# Side-chain changes in an antibody Fv directed at the PH domain of mouse Rho guanine nucleotide exchange factor 6

A loop glutamate, flanked by another glutamate and a lysine, marks the site considered here on the PH domain of mouse Rho guanine nucleotide exchange factor 6. The binder is an antibody Fv of 229 residues. None of its variants has been made or assayed, so all structures and binding effects are predictions.

Target sequence: DIKTLGNVIFMSQVVMQHGACEEKEERYFLLFSSVLIMLSASPRMSGFMYQGKIPIAGMVVNRLDEIEGSDCMFEITGSTVERIVVHCNNNQDFQEWMEQLNRLTK

Starting design: VH: QVQLVQSGAEVKKPGASVKVSCKASGYTSTDAEIHWVRQAPGQGLEWMGRIWVKNGDTKYAPRLQDRVTMTRDTSTSTVYMELSSLRSEDTAVYYCARRELDNRYYWGQGTTVTVSS VL: DVVMTQSPLSLPVTLGQPASISCKSSQSVVDFFGTNRLNWFQQRPGQSPRRLIYEASNLDSGVPDRFSGSGSGTDFTLKISRVEAEDVGVYYCMQSYVSPYTFGQGTRLEIK

Residues are numbered sequentially along each chain, not by an antibody scheme. Binder residues carry the prefix VH or VL, and residues without a prefix belong to the target.

The central glutamate is Glu23, part of an acidic stretch running from Glu22 to Glu26. In the starting model, VH Arg99 and VL Arg37 form salt bridges with it. Elsewhere, VL Phe33 rests on a largely nonpolar patch that includes Met38, Ile54 and Ile84, while CDR-L2 and the nearby framework meet the loop bearing Pro43 and Arg44.

## Round 1. VH p.Lys59Arg and VL p.Tyr54Val

VH Lys59 in CDR-H2 forms a salt bridge with Glu22, and the framework residue VL Tyr54 lies against Pro43. The predicted affinity of the variant with arginine and valine at these positions, set against the starting design, comes out about even.

VH Arg59 keeps the salt bridge and adds packing against Glu22, whereas the shorter VL Val54 makes no lasting contact. The changes may each be minor or may offset one another. Neither is carried forward.

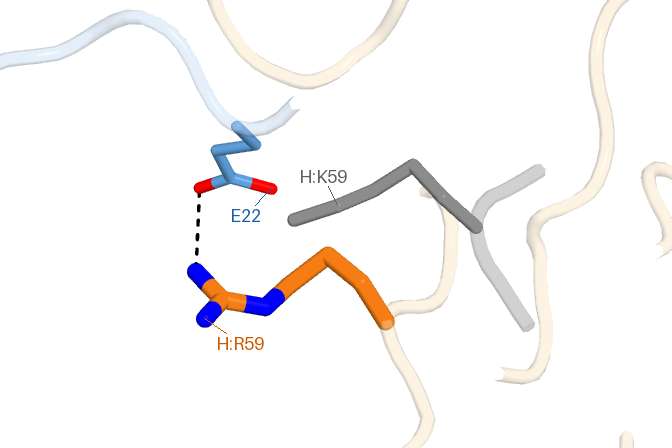
VH p.Lys59Arg beside Glu22, with the old side chain in gray, the new one in orange and the target in blue. In every panel, a dashed line is a polar contact in that particular model; the text follows the consensus of the predictions, so the two can differ.

## Round 2. VH p.Arg104Lys

VH Arg104 in CDR-H3 only grazes Pro43. With lysine in its place, binding is expected to stay roughly level with the starting design.

VH Lys104 has no persistent partner, and the backbone hydrogen bond from VL Asp60 to Arg44 disappears. The position seems peripheral enough to accept either basic side chain. Arginine stays.

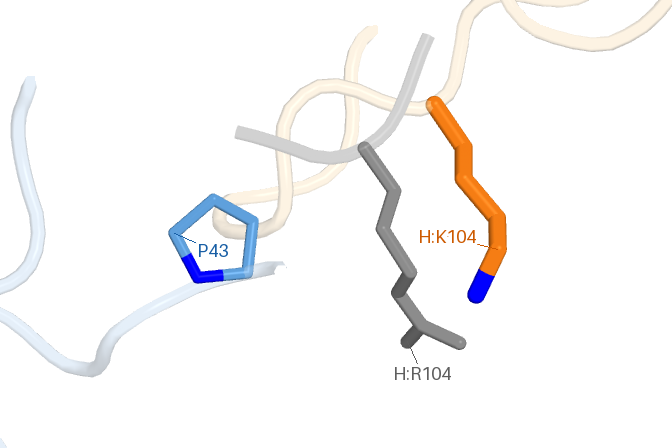
VH p.Arg104Lys, shown with Pro43 of the target.

## Round 3. VL p.Ser96Arg

VL Ser96 in CDR-L3 makes a hydrogen bond to Glu23. Its replacement by arginine is predicted to improve binding over the starting design.

VL Arg96 forms salt bridges with Glu23 and Glu25. A long, positively charged side chain probably suits these clustered carboxylates better than a short, neutral hydroxyl. The surroundings also adjust: VH Glu33 settles against Glu23, and VH Arg50 and VH Lys59 hydrogen-bond to the backbones of Cys21 and Ala20, respectively. Lost are the VH Lys59 salt bridge with Glu22, the packing of VH Arg99 against Glu23 and the VL Asp31 hydrogen bond to His18. This variant becomes the best design so far.

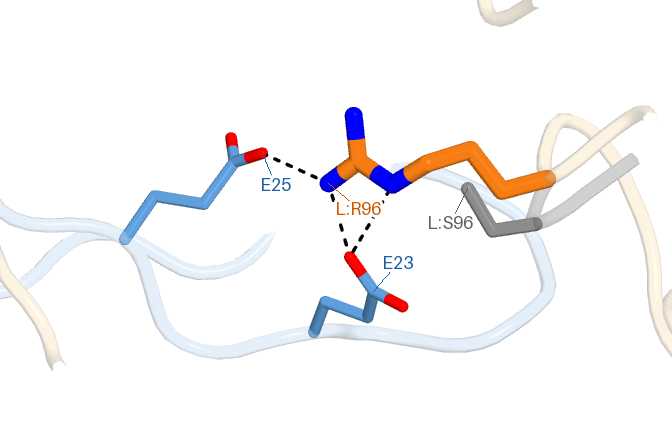
VL p.Ser96Arg with target residues Glu23 and Glu25.

## Round 4. VH p.Trp52Tyr

VH Trp52 in CDR-H2 lies against Lys24. Tyrosine here leaves computed binding essentially flat versus the best design so far.

VH Tyr52 keeps that contact, although VH Leu101 no longer rests on Glu25. Either aromatic ring apparently offers an adequate surface for the lysine. The change is not adopted in this round.

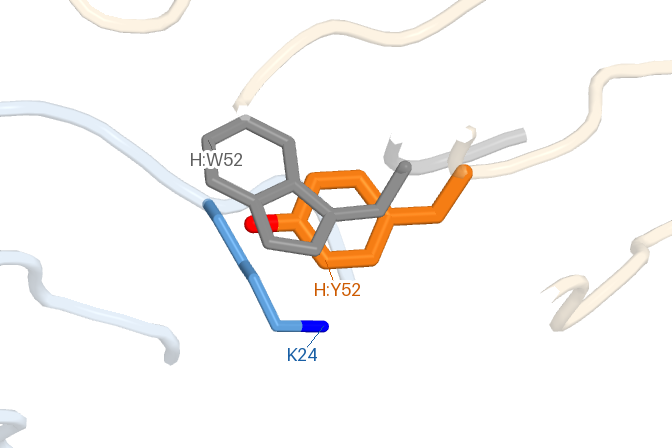
VH p.Trp52Tyr next to Lys24 of the target.

## Round 5. VH p.His35Arg

VH His35 in CDR-H1 has only marginal contact with Glu23. The change to arginine is predicted to be about neutral for binding.

VH Arg35 gains a salt bridge with Glu23, but VH Glu33 loses its packing there and its hydrogen bond to the Lys24 backbone. These effects may cancel, and a glutamate already paired with arginines may have little to gain from another. Histidine is retained.

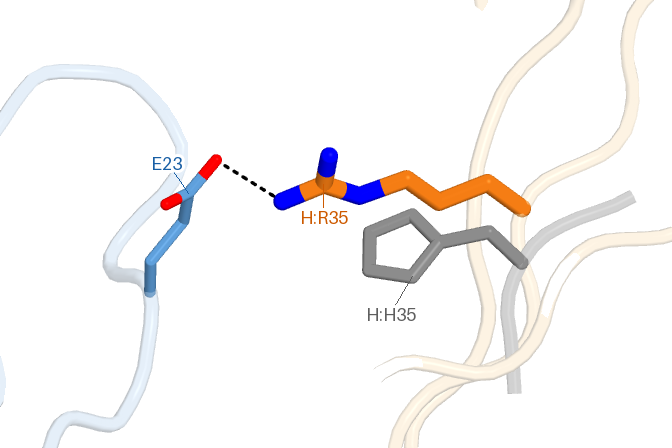
VH p.His35Arg and the target's Glu23.

## Round 6. VH p.Asp102Tyr

VH Asp102 in CDR-H3 brushes Glu26 and Pro43. The modelled affinity of the tyrosine variant, set against the best design so far, comes out behind.

VH Tyr102 hydrogen-bonds to Gln13 and leans on Glu26, so the contacts alone do not explain the decline. One possibility is that a bulky ring is costly to accommodate here. The change is dropped.

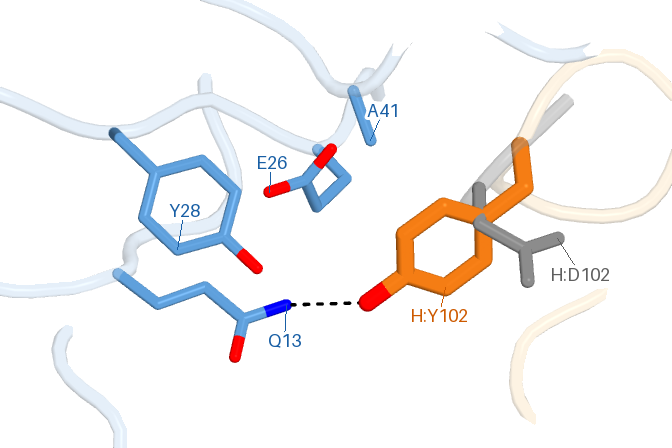
VH p.Asp102Tyr among target residues Gln13, Glu26, Tyr28 and Ala41.

## Round 7. VH p.Trp52Tyr and VH p.Asp102Ser

VH Trp52 rests against Lys24, and VH Asp102 sits at the edge of contact with Glu26 and Pro43. Once tyrosine and serine replace them, binding is expected to increase relative to the best design so far.

VH Tyr52 still meets Lys24, and VH Ser102 only skims Glu26 and Ala41. VH Lys59 returns to Glu22 with packing and a salt bridge, and VH Arg99 again lies against Glu23. The hydrogen bonds to the Ala20 and Cys21 backbones are lost, as is the VH Leu101 contact with Glu25.

Because VH p.Trp52Tyr alone is neutral in round 4, the gain probably depends on the serine, by itself or together with the tyrosine. Serine may help by removing a negative charge near Glu26 without adding the bulk tried in round 6. Both changes are carried forward.

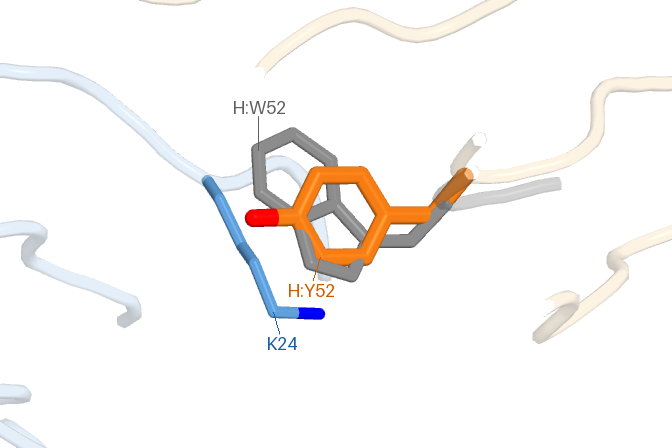
VH p.Trp52Tyr, one of this round's changes, with the target's Lys24.

## Round 8. VH p.Glu33Tyr

VH Glu33 in CDR-H1 holds its negative charge close to that of Glu23. Exchanging it for tyrosine improves predicted binding over the best design so far.

VH Tyr33 lies along Glu23 and Lys24 and hydrogen-bonds to the Lys24 backbone. The likely benefit is relief of charge repulsion, combined with a ring that fits against the loop. VH His35 gains a hydrogen bond to Glu23, and VH Leu101 regains Glu25. On the other side of the balance, VL Glu55 comes close to the like-charged Glu25, VH Lys59 loses its packing against Glu22, and VH Arg99 loses both its packing against Glu23 and a salt bridge with Glu25. The variant becomes the best design so far.

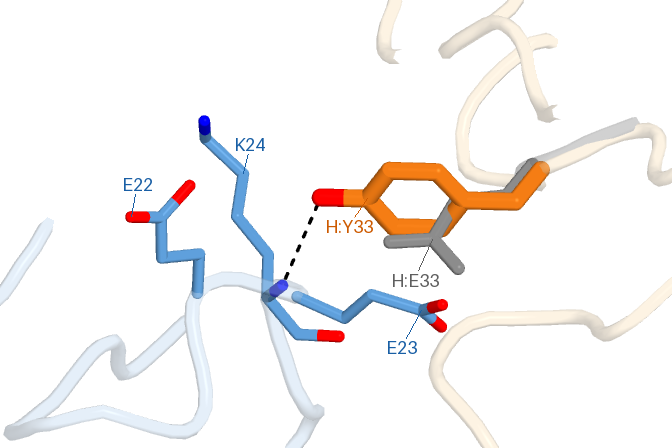
VH p.Glu33Tyr beside target residues Glu22, Glu23 and Lys24.

## Round 9. VL p.Asp31Asn

VL Asp31 in CDR-L1 sits against His18. With asparagine here, predicted binding is about flat versus the best design so far.

VL Asn31 instead hydrogen-bonds to Glu22. VH Arg50 gains packing and a salt bridge with Glu23, and VH Arg99 pairs with Glu25. Meanwhile, VH Lys59 loses its salt bridge with Glu22, VL Phe32 leaves Glu82 and VL Arg37 leaves Cys21. The contacts appear to be redistributed without net benefit, and aspartate stays.

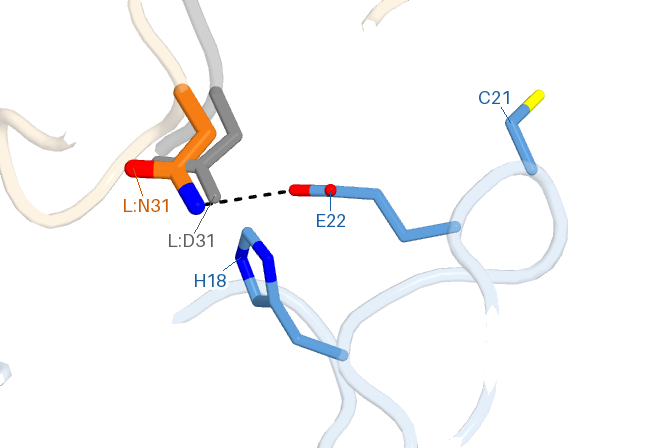
VL p.Asp31Asn with His18, Cys21 and Glu22 of the target.

## Round 10. VH p.Tyr33Lys and VL p.Glu55Asp

VH Tyr33 covers Glu23 and Lys24 and bonds to the Lys24 backbone, while VL Glu55 in CDR-L2 lies near Glu25. Replacing them with lysine and aspartate is predicted to be strongly unfavorable for binding.

The variant cannot be placed reliably on the target, so no new contacts can be described. Loss of the tyrosine's fit is a plausible cause, even though lysine would complement the loop's charge, but the effects of the two changes cannot be separated. Both are discarded.

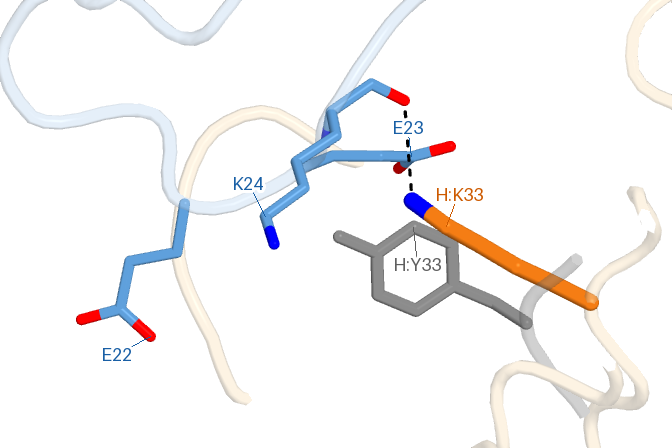
VH p.Tyr33Lys, drawn with target residues Glu22, Glu23 and Lys24.

## Round 11. VL p.Leu59Thr

VL Leu59 in CDR-L2 rests against Arg44. The computed affinity of the threonine variant comes out about even with that of the best design so far.

VL Thr59 preserves the contact, which suggests that a smaller, more polar side chain can serve equally well here. Leucine is kept.

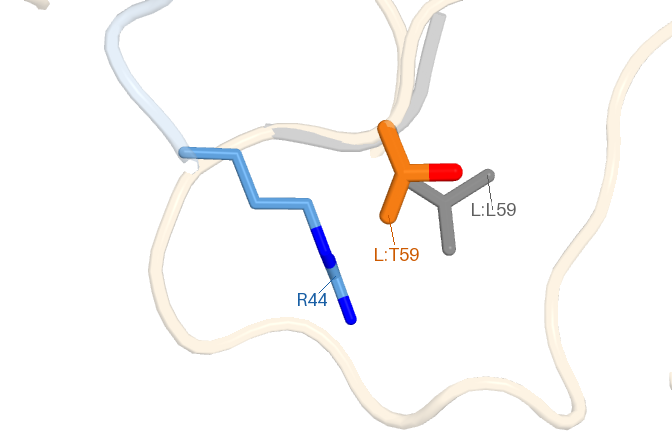
VL p.Leu59Thr alongside the target's Arg44.

## Round 12. VH p.Asp31Asn

VH Asp31 in CDR-H1 makes no sustained contact with the target. Once it becomes asparagine, binding is expected to stay about level with the best design so far.

VH Asn31 likewise finds no partner, so the charge removed is probably too remote to matter. The change is not retained.

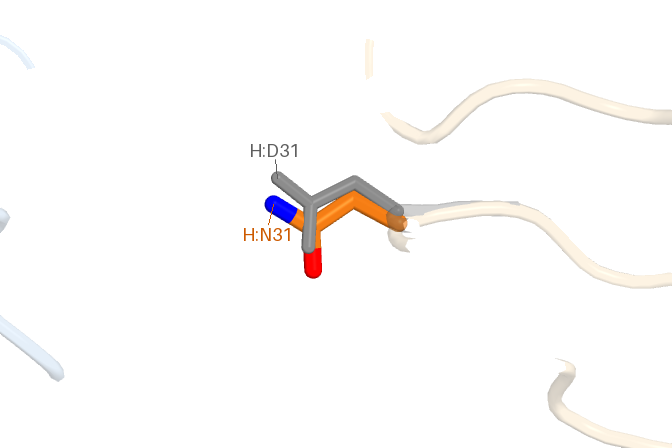
VH p.Asp31Asn, with no target residue near enough to be drawn.

## Round 13. VL p.Ser61Lys

VL Ser61 in CDR-L2 makes glancing contact with Pro43 and Arg44. Lysine at this position does not appreciably move predicted binding.

VL Lys61 extends along Arg44, but any gain from packing may be offset by bringing positive charges together. Serine remains.

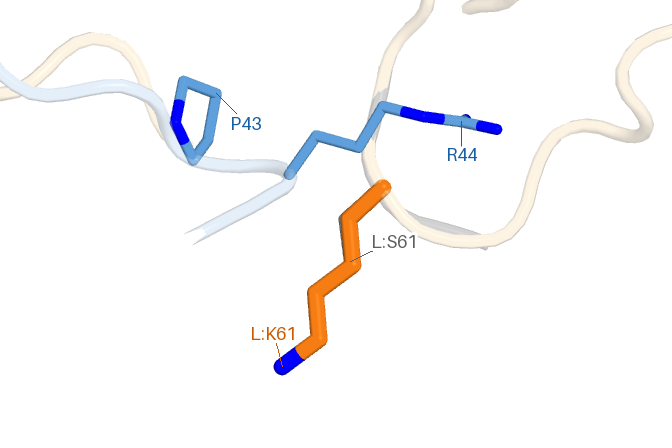
VL p.Ser61Lys near target residues Pro43 and Arg44.

## Round 14. VH p.Leu101Lys

VH Leu101 in CDR-H3 nestles against Val15, Lys24 and Glu25, and its backbone hydrogen-bonds to that of Glu26. With lysine here, modelled binding is down versus the best design so far.

VH Lys101 keeps the backbone bond and the contacts with Val15 and Lys24, but it loses Glu25 and forms no salt bridge. Despite the nearby acids, this spot seems to favor a branched, nonpolar side chain, and an unpaired charge may be costly to shield from water. Leucine stays.

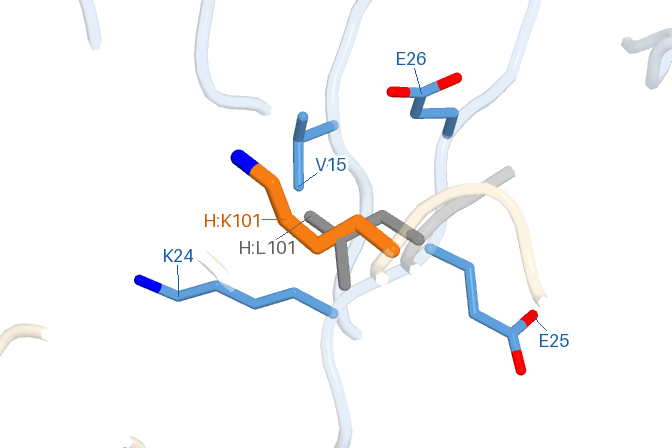
VH p.Leu101Lys among Val15, Lys24, Glu25 and Glu26 of the target.

## Round 15. VH p.Arg50Asn

VH Arg50 in CDR-H2 only just reaches Glu22 and Glu23. The change to asparagine is computed to be roughly neutral for binding.

VH Asn50 retains faint contact with Glu23, and VH His35 loses its hydrogen bond to that residue. The arginine's charge apparently contributes little without a close partner. The change is not adopted.

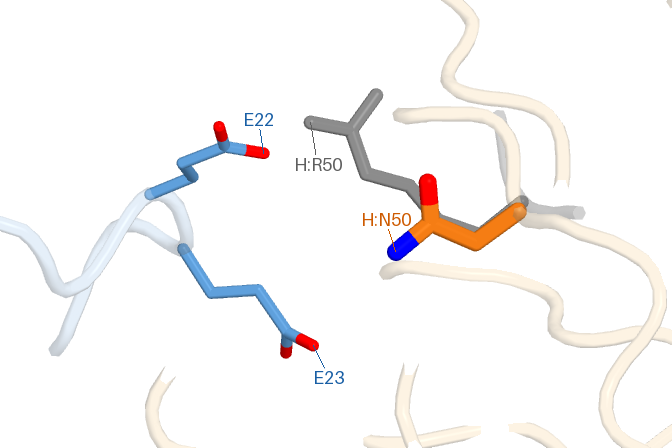
VH p.Arg50Asn with the target's Glu22 and Glu23.

## The resulting design

The best design overall is the round 8 variant, which carries VH p.Glu33Tyr, VH p.Trp52Tyr, VH p.Asp102Ser and VL p.Ser96Arg. Its predicted binding ranks far above that of the starting design, and its interface is modelled with confidence.

Final design: VH: QVQLVQSGAEVKKPGASVKVSCKASGYTSTDAYIHWVRQAPGQGLEWMGRIYVKNGDTKYAPRLQDRVTMTRDTSTSTVYMELSSLRSEDTAVYYCARRELSNRYYWGQGTTVTVSS VL: DVVMTQSPLSLPVTLGQPASISCKSSQSVVDFFGTNRLNWFQQRPGQSPRRLIYEASNLDSGVPDRFSGSGSGTDFTLKISRVEAEDVGVYYCMQRYVSPYTFGQGTRLEIK

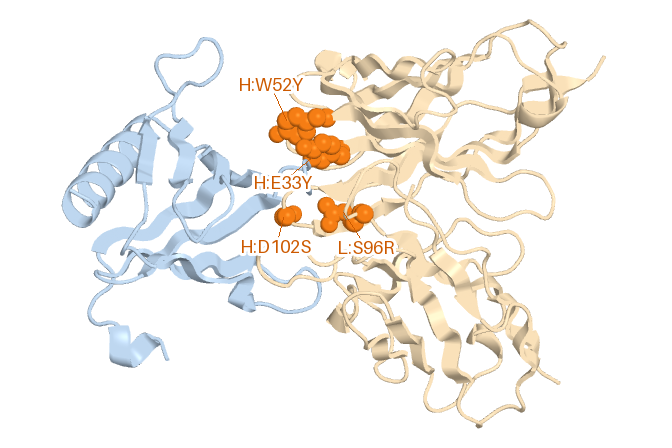
The whole final complex, with the target in pale blue, the binder in pale orange and the side chains that differ from the start as orange spheres.

## What this target wants from a binder

The predictions favor positive charge placed where it pairs directly with the acidic stretch. VL Arg96 and VH Arg99 engage Glu23, VH Lys59 engages Glu22, and VL Arg37 engages Glu25, while VH His35 and VL Tyr101 add hydrogen bonds to Glu23. Around this core, the favored side chains are uncharged: tyrosine at VH 33, an aromatic ring at VH 52, leucine at VH 101 and a small residue such as serine at VH 102.

The light chain broadens the modelled interface. VL Phe33 covers the nonpolar patch and VL Phe32 meets Thr80 to Glu82, although neither is varied here. CDR-L2 and the adjoining framework hold Pro43 and Arg44, where the changes tried make little predicted difference.

The predictions argue against an acid at VH 33 facing Glu23, a bulky ring at VH 102 and lysine in place of the nonpolar VH Leu101. They also strongly disfavor lysine at VH 33 combined with aspartate at VL 55. Acidic as the site is, added positive charge raises predicted binding only at VL 96 among the positions tried, so its placement appears to matter more than its amount.